Client: A phenylalanine is the only aromatic residue in this largely helical site on the flagellar protein FliJ. What does a minibinder need to fit the surface around it?

The target sequence is: MTALDQLVRVHRWNLDEKRQKLAELERLRERLVGNISVLDAELQREKEVAAVSDVTSIALPAFIRATLERRKKIEESVAEVDRSIAAARDEITDAFQEFKKYETAHGNHQRREAQKHSKREQAVADEIGLELHRRQVASGS

The starting binder, 94 residues long, is: SDEEIKQIFELAEIRGKKFGRVIASKEGLSPESVRVLKAVYKANEKAEETGDPRSFYEDLRKILEKYADSDDPQVKKQLKSLKSLYDFVDDVLN

Predicted structure:
Amino acid sequence: MTALDQLVRVHRWNLDEKRQKLAELERLRERLVGNISVLDAELQREKEVAAVSDVTSIALPAFIRATLERRKKIEESVAEVDRSIAAARDEITDAFQEFKKYETAHGNHQRREAQKHSKREQAVADEIGLELHRRQVASGS
Amino acid sequence: SDEEIKQIFELAEIRGKKFGRVIASKEGLSPESVRVLKAVYKANEKAEETGDPRSFYEDLRKILEKYADSDDPQVKKQLKSLKSLYDFVDDVLN
Repeated sequence: MTALDQLVRVHRWNLDEKRQKLAELERLRERLVGNISVLDAELQREKEVAAVSDVTSIALPAFIRATLERRKKIEESVAEVDRSIAAARDEITDAFQEFKKYETAHGNHQRREAQKHSKREQAVADEIGLELHRRQVASGS
Repeated sequence: SDEEIKQIFELAEIRGKKFGRVIASKEGLSPESVRVLKAVYKANEKAEETGDPRSFYEDLRKILEKYADSDDPQVKKQLKSLKSLYDFVDDVLN
């Protein structure tokens, strides 16, 4: 394994690690948004219960206040995650540029080695043909 | 959904102002059942005046504990509803 092979593999792994980090943040964001939806649904359910329950109806204002406070905290967490997502995307851009740099260098190296091999094969074939000709001339003679 | 939550809160405030009419209009309420309603109303009023939802959580717990052994069917029904509400508020705060 060449040094260029190792560098391509290291930088591919680093890029993949950054992509995995972004995926984790996106899943976290999805969960937080889902938690807001759950709170909204539970609030709607308690509003419906309050229509037929004096105890719930009397308690509803304080319940709404507690729910709104929690909702605001979750919204603040979503905003924080969005900033982390933006930072993670910038890291992926940088890691992708580094990976492509070494991938290109590796591809250039492979093409040069293939050209050298092709030139050597042709030279060996030419040498064989010249030797066979020399043997034919010597025995005819 | 922000506007819907605001509307629910406004309706709940209007209902709070009607508490006296609810008590006065409820024939057949046992004295213990009336005491539970008054305790919930007072807990809600305190939480709204202070802006402290933890106060409401703590008051609900005390009401549930105080009346836990009641044999009154009206109180048992009230506590079932309060327990459901308490569990949700507990999840929201903790």

Consultant: The starting design has no reliably predicted position on the target. All the structures and effects I describe come from computation, and none has been checked by experiment.

Client: Round 1 gives the binder V40W and Y41D in helix 2, with L85I in helix 4. What happens?

Consultant: The combination is expected to reduce affinity, so the starting design remains the current lead. It adds bulk and a negative charge side by side, but without a dependable pose, no contact explains the loss.

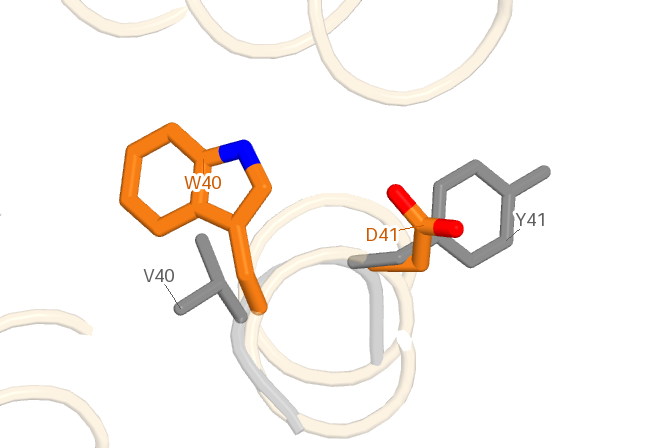
V40W and Y41D, with the old binder laid onto the new pose, old side chains gray and new ones orange; target residues, blue in close-ups, are too distant to appear. Dashes in these pictures mark polar contacts in a single prediction; only those that persist from model to model count as bonds in the text.

Client: How about F9V and E13I, both in helix 1, in round 2?

Consultant: Predicted affinity hardly moves. Removing a ring and an acid leaves the binder's placement uncertain, and neither mutation is kept.

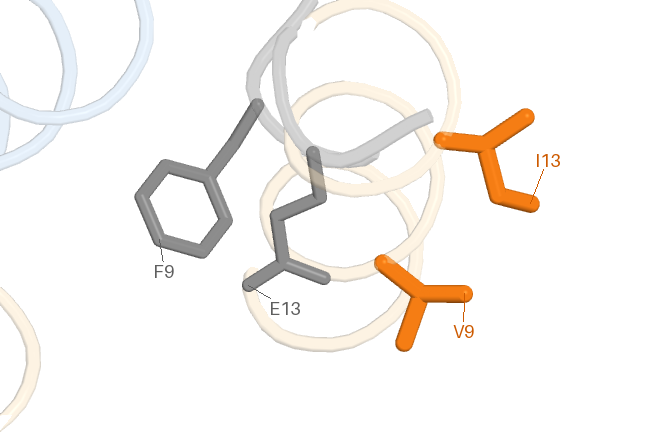
F9V and E13I, with the old binder overlaid on the new pose and no target residue near enough to draw.

Client: Round 3 changes helix 4 with L85F, V89I and V92E.

Consultant: These are expected to leave affinity about the same. Two larger hydrophobic side chains and a new acid yield no convincing arrangement on the target, so the starting design stays.

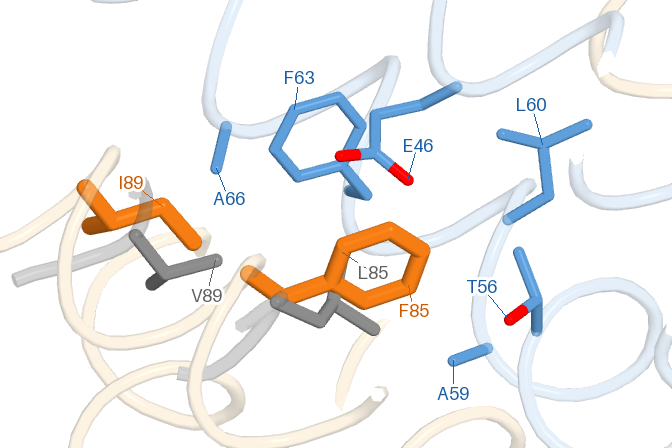
L85F and V89I, shown with target E46, T56, A59, L60, F63 and A66.

Client: What do L37Y and V40E in helix 2 do in round 4?

Consultant: They are expected to reduce affinity and are dropped. Both sets that replace binder V40 fare worse, hinting that a small hydrophobic residue suits it, but neither isolates that mutation or gives a trustworthy pose.

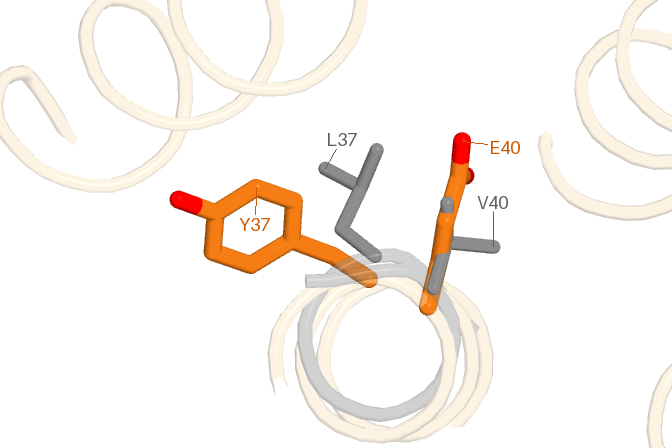
L37Y and V40E, with the old binder overlaid on the new pose and no target residue within drawing range.

Client: Round 5 pairs I8S with A24D in helix 1.

Consultant: This pair is expected to enhance affinity and becomes the current lead. The binder now has a credible pose, in which its S8 hydroxyl hydrogen-bonds to target K47, something an isoleucine side chain cannot do. Binder D24 makes no lasting contact. The serine offers the more visible explanation, but either mutation could contribute.

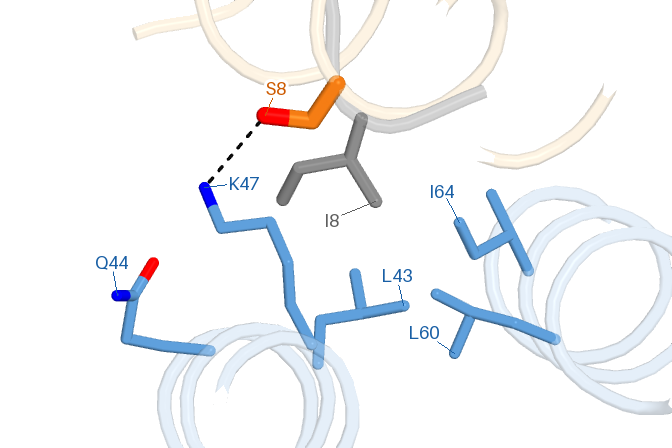
I8S, shown with target L43, Q44, K47, L60 and I64.

Client: And round 6, with A12R in helix 1 and Y57L in helix 3?

Consultant: Affinity is expected to fall, so both are discarded. Binder A12 rests against target L60, whereas arginine only grazes target P61. Binder Y57 lies against target F63 and A66, and leucine loses both. The binder also shifts, gaining helix 2 contacts but losing helix 1 contacts, including the bond to target K47. A long arginine may not fit where alanine does, though the missing ring could matter as much.

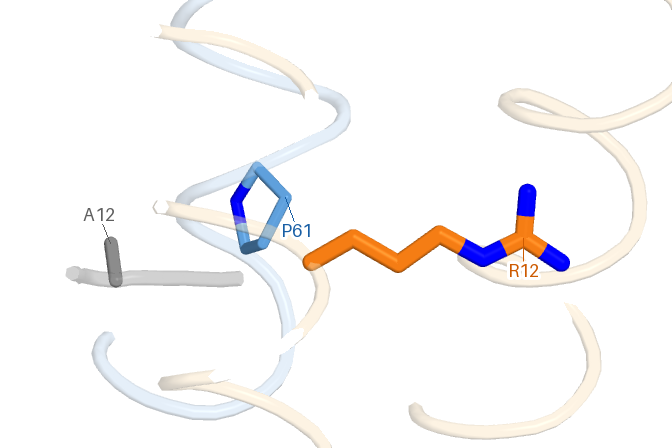
A12R near target P61, with the old binder overlaid on the new pose.

Client: Round 7 brings R15H in helix 1, K26G in a loop and E48R in helix 2.

Consultant: Little change in affinity is expected, and the current lead stands. Binder positions 15 and 48 only skim the target before and after. Glycine gives up the salt bridge from binder K26 to target D54, and binder E13 loses its bridge to target R65, so these pairs may contribute little here.

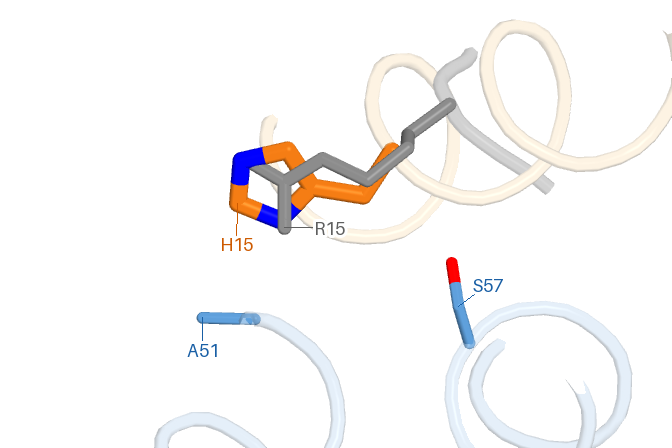
R15H, shown with target A51 and S57.

Client: What about F88K alone, in helix 4, for round 8?

Consultant: It is expected to enhance affinity and is carried forward. The phenylalanine sits against target L39, E42 and F63. Lysine keeps contact with F63 and forms a salt bridge to target E46. Its hydrocarbon stem and charged tip probably suit this border between aromatic and acidic residues, despite the positive target R45 nearby and a lost hydrogen bond from binder S84 to target E46.

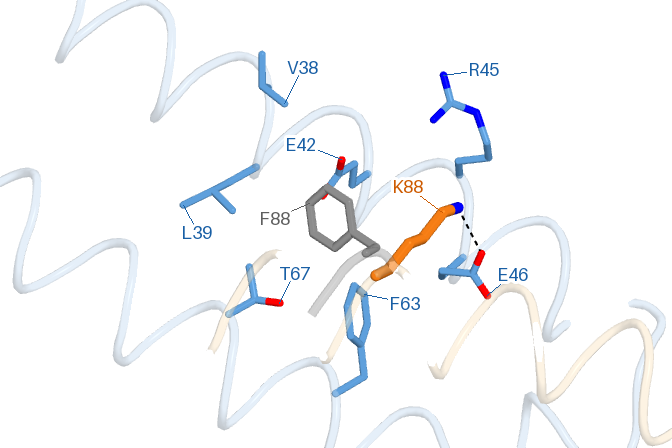
F88K among target residues including L39, E42, R45, E46 and F63.

Client: Round 9 puts N44Y and E48W into helix 2.

Consultant: That is expected to reduce affinity sharply, and neither is kept. Binder N44 touches target P61 and hydrogen-bonds to the backbone of target A62, while binder E48 just brushes target R65. With both aromatics in place, the binder can no longer be positioned reliably. Crowding is a plausible cause, but it can't be pinned on either ring.

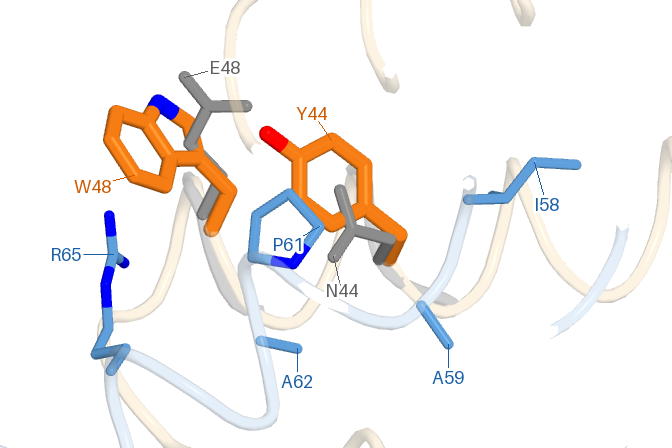
N44Y and E48W, shown with target I58, A59, P61, A62 and R65.

Client: Round 10 tries N44D and E48R at the same positions.

Consultant: Reduced affinity is expected, leaving the current lead in place. Binder D44 keeps the backbone hydrogen bond and gains a salt bridge to target R65, but loses contact with target P61. Binder R48 now presses its positive charge close to R65. That repulsion may count, though E48R is also part of the neutral set in round 7.

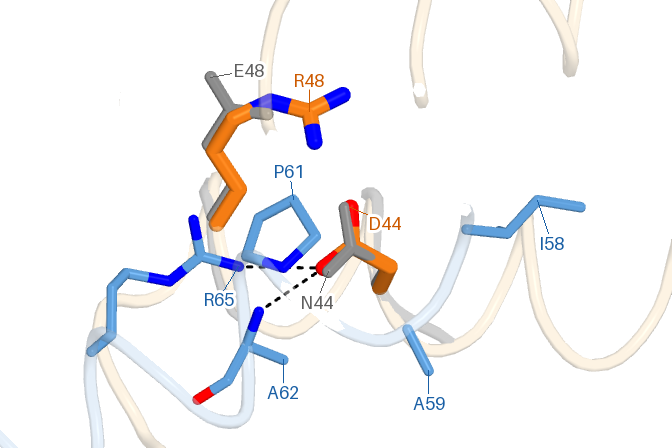
N44D and E48R, shown with target I58, A59, P61, A62 and R65.

Client: How do S81R and V89M, both in helix 4, fare in round 11?

Consultant: Together they are expected to enhance affinity, and both join the current lead. Where serine scarcely reaches the target, R81 forms a salt bridge to target E46, hydrogen-bonds to its T56 and lies along its V49 and V55. Binder M89 keeps valine's contact with target F63 and adds A62. Elsewhere, binder P53 meets target R65, while binder N44 loses its packing and hydrogen bond. Longer reach seems useful on this helix, though the credit can't be divided.

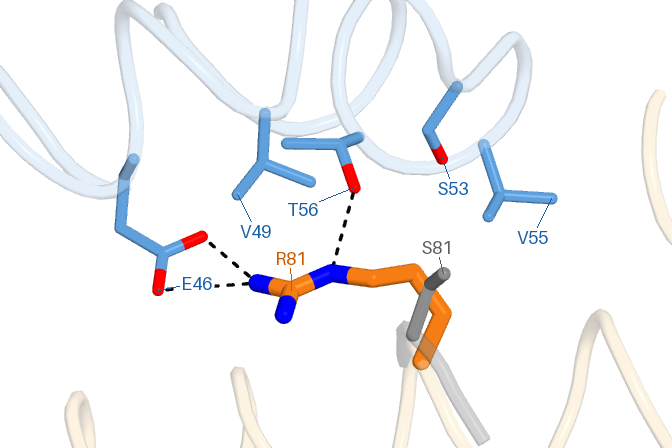
S81R, shown with target E46, V49, S53, V55 and T56.

Client: Round 12 introduces two leucines, S8L and N44L.

Consultant: Predicted affinity stays about level, so neither is adopted. Binder L44 settles against target I58 and P61, but L8 gives up the hydrogen bond to target K47, and binder I5 loses touch with target R71. The gains and losses may cancel.

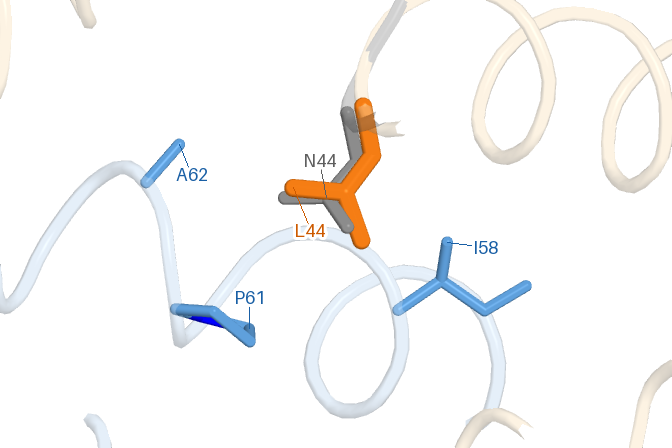
N44L, shown with target I58, P61 and A62.

Client: What follows from D2E in helix 1, together with E48R, in round 13?

Consultant: No appreciable change in affinity is expected, and the current lead holds. The longer acid loses binder D2's salt bridge to target R71 and remains near the negative target E75. Binder R48 makes only glancing contact with target R65.

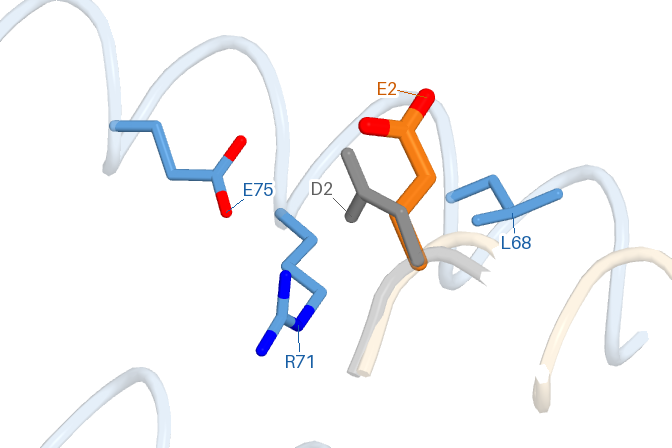
D2E, shown with target L68, R71 and E75.

Client: Round 14 is R15L by itself.

Consultant: It is expected to be neutral for affinity and isn't retained. Arginine skims target A50 and S57, and leucine skims only S57. A few other helix 1 contacts slip, but position 15 itself looks peripheral, as it does with histidine.

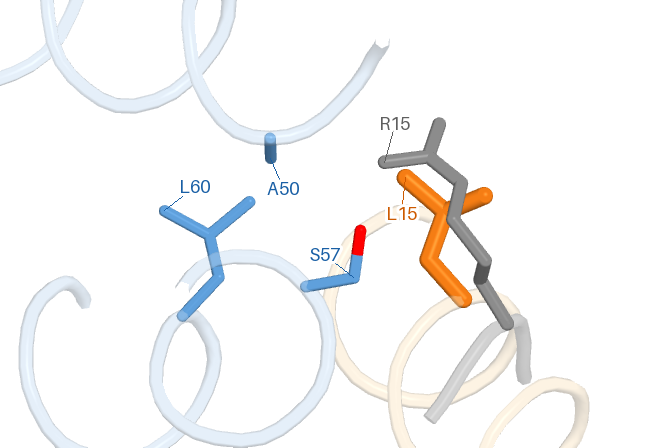
R15L, shown with target A50, S57 and L60.

Client: Round 15 combines K6E, F9L and F19W along helix 1.

Consultant: The trio is expected to enhance affinity and becomes the current lead. Binder K6 has no stable partner, whereas E6 forms a salt bridge to target K72 and leans on target L68. Binder D2 now touches both as well. Binder L9 keeps target P61 and I64 but lets go of R65. Binder W19 retains target D54 and I58 and adds packing and a hydrogen bond with target S57. Better charge matching and tryptophan's ring NH, which phenylalanine lacks, are plausible reasons, but no mutation is isolated.

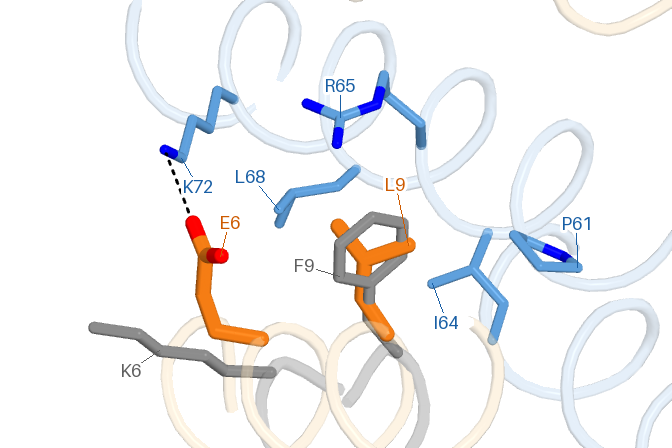
F9L and K6E, shown with target P61, I64, R65, L68 and K72.

Client: In round 16, D2E comes with V92L in helix 4. What is the result?

Consultant: Expected affinity is much the same, so both are left out. Binder L92 keeps valine's contact with target A66 and its backbone hydrogen bond to target R70, while adding packing against target F63, T67 and R70. However, binder positions 2 and 6 lose their salt bridges, which may offset that and a new bridge from binder R54 to target E69.

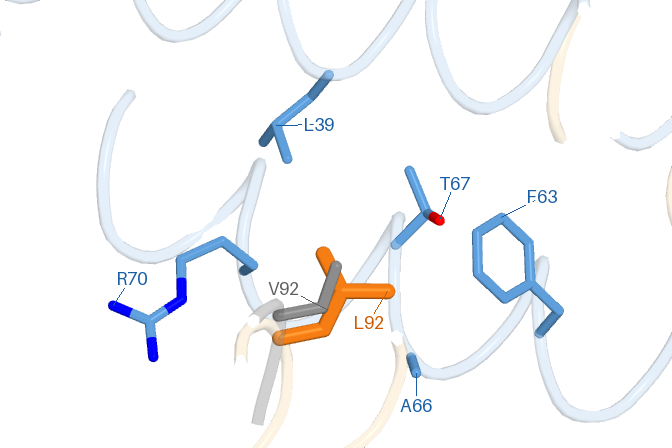
V92L, shown with target L39, F63, A66, T67 and R70.

Client: Round 17 groups E13N, L85M and V92L.

Consultant: This set is predicted to make little difference to affinity and isn't carried forward. Binder L92 again covers more surface, and M85 keeps target F63 while exchanging target E46 for T56 and A59. Binder N13 loses the salt bridge to target R65, which binder E48 picks up, and binder R81 loses its bridge to E46. Extra packing need not bring a net gain.

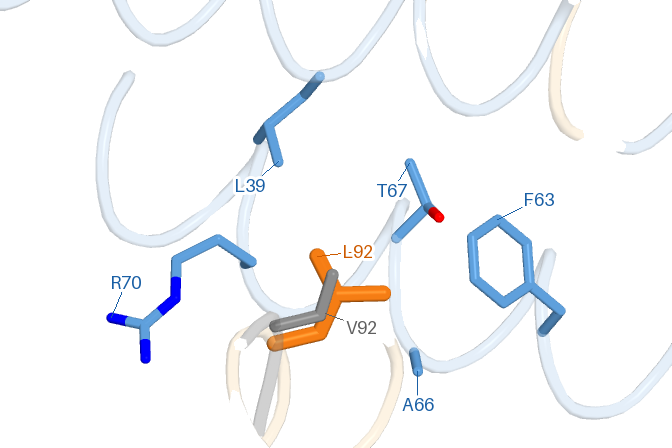
V92L in this combination, with target L39, F63, A66, T67 and R70.

Client: What about E48R with L82A, in helix 4, in round 18?

Consultant: Affinity is expected to hold roughly steady, and the current lead is unchanged. Alanine hardly reaches target V55, which binder L82 rests against, and binder R48 only brushes target R65. Leucine's full bulk seems dispensable here.

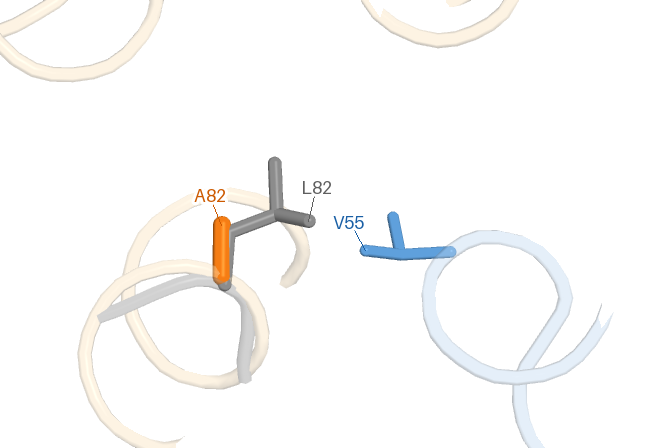
L82A, shown with target V55.

Client: Round 19 makes two loop mutations, K26R and N94D.

Consultant: No real shift in affinity is predicted, so neither is kept. Arginine preserves lysine's salt bridge to target D54, as their shared charge would suggest, and binder position 94 stays at the fringe of target R70.

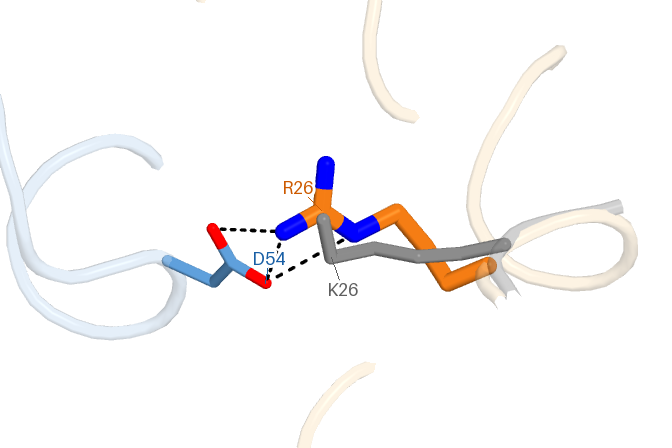
K26R, shown with target D54.

Client: Which design comes out best overall?

Consultant: The one from round 15, carrying K6E, I8S, F9L, F19W, A24D, S81R, F88K and V89M. Together these are expected to enhance affinity greatly over the start, and the interface is predicted with confidence.

Its sequence is: SDEEIEQSLELAEIRGKKWGRVIDSKEGLSPESVRVLKAVYKANEKAEETGDPRSFYEDLRKILEKYADSDDPQVKKQLKRLKSLYDKMDDVLN

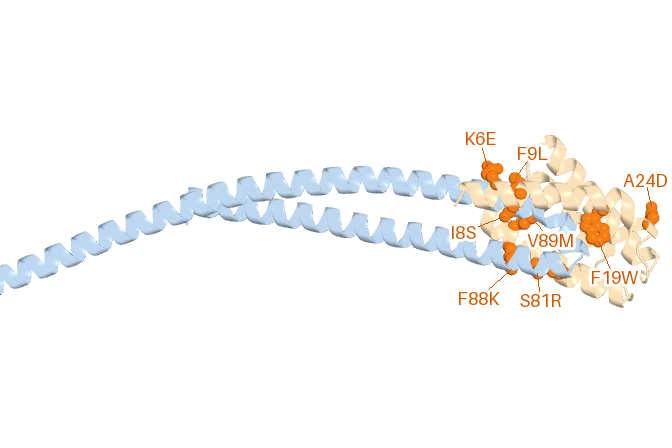
The whole final complex, with the target pale blue, the binder pale orange and the side chains that differ from the start as orange spheres.

Client: So what does this target want from a binder?

Consultant: The predictions favor a hydrophobic center bordered by matching charges, carried mainly by binder helices 1 and 4. On helix 4, L85, M89 and the stem of K88 surround target F63, while long positive side chains at 81 and 88 meet target E46, with K88 also reaching target E42. Lysine at 88 has the clearest support, because its predicted gain comes from a single mutation.

On helix 1, the favored design has acids at 2 and 6 facing target R71 and K72, a small polar residue at 8 for target K47, leucine at 9 and alanine at 12 around target P61, and tryptophan at 19 for target S57 and I58. Between these helices, binder V40 and Y41 also cover target I58.

The predictions argue against arginine at binder position 12 combined with loss of the ring at 57, against bulky or charged replacements at 40, and against two aromatics or an aspartate and arginine at 44 and 48, although each warning rests on combined mutations. They show little to gain from the substitutions tried at binder positions 15, 26, 92 and 94.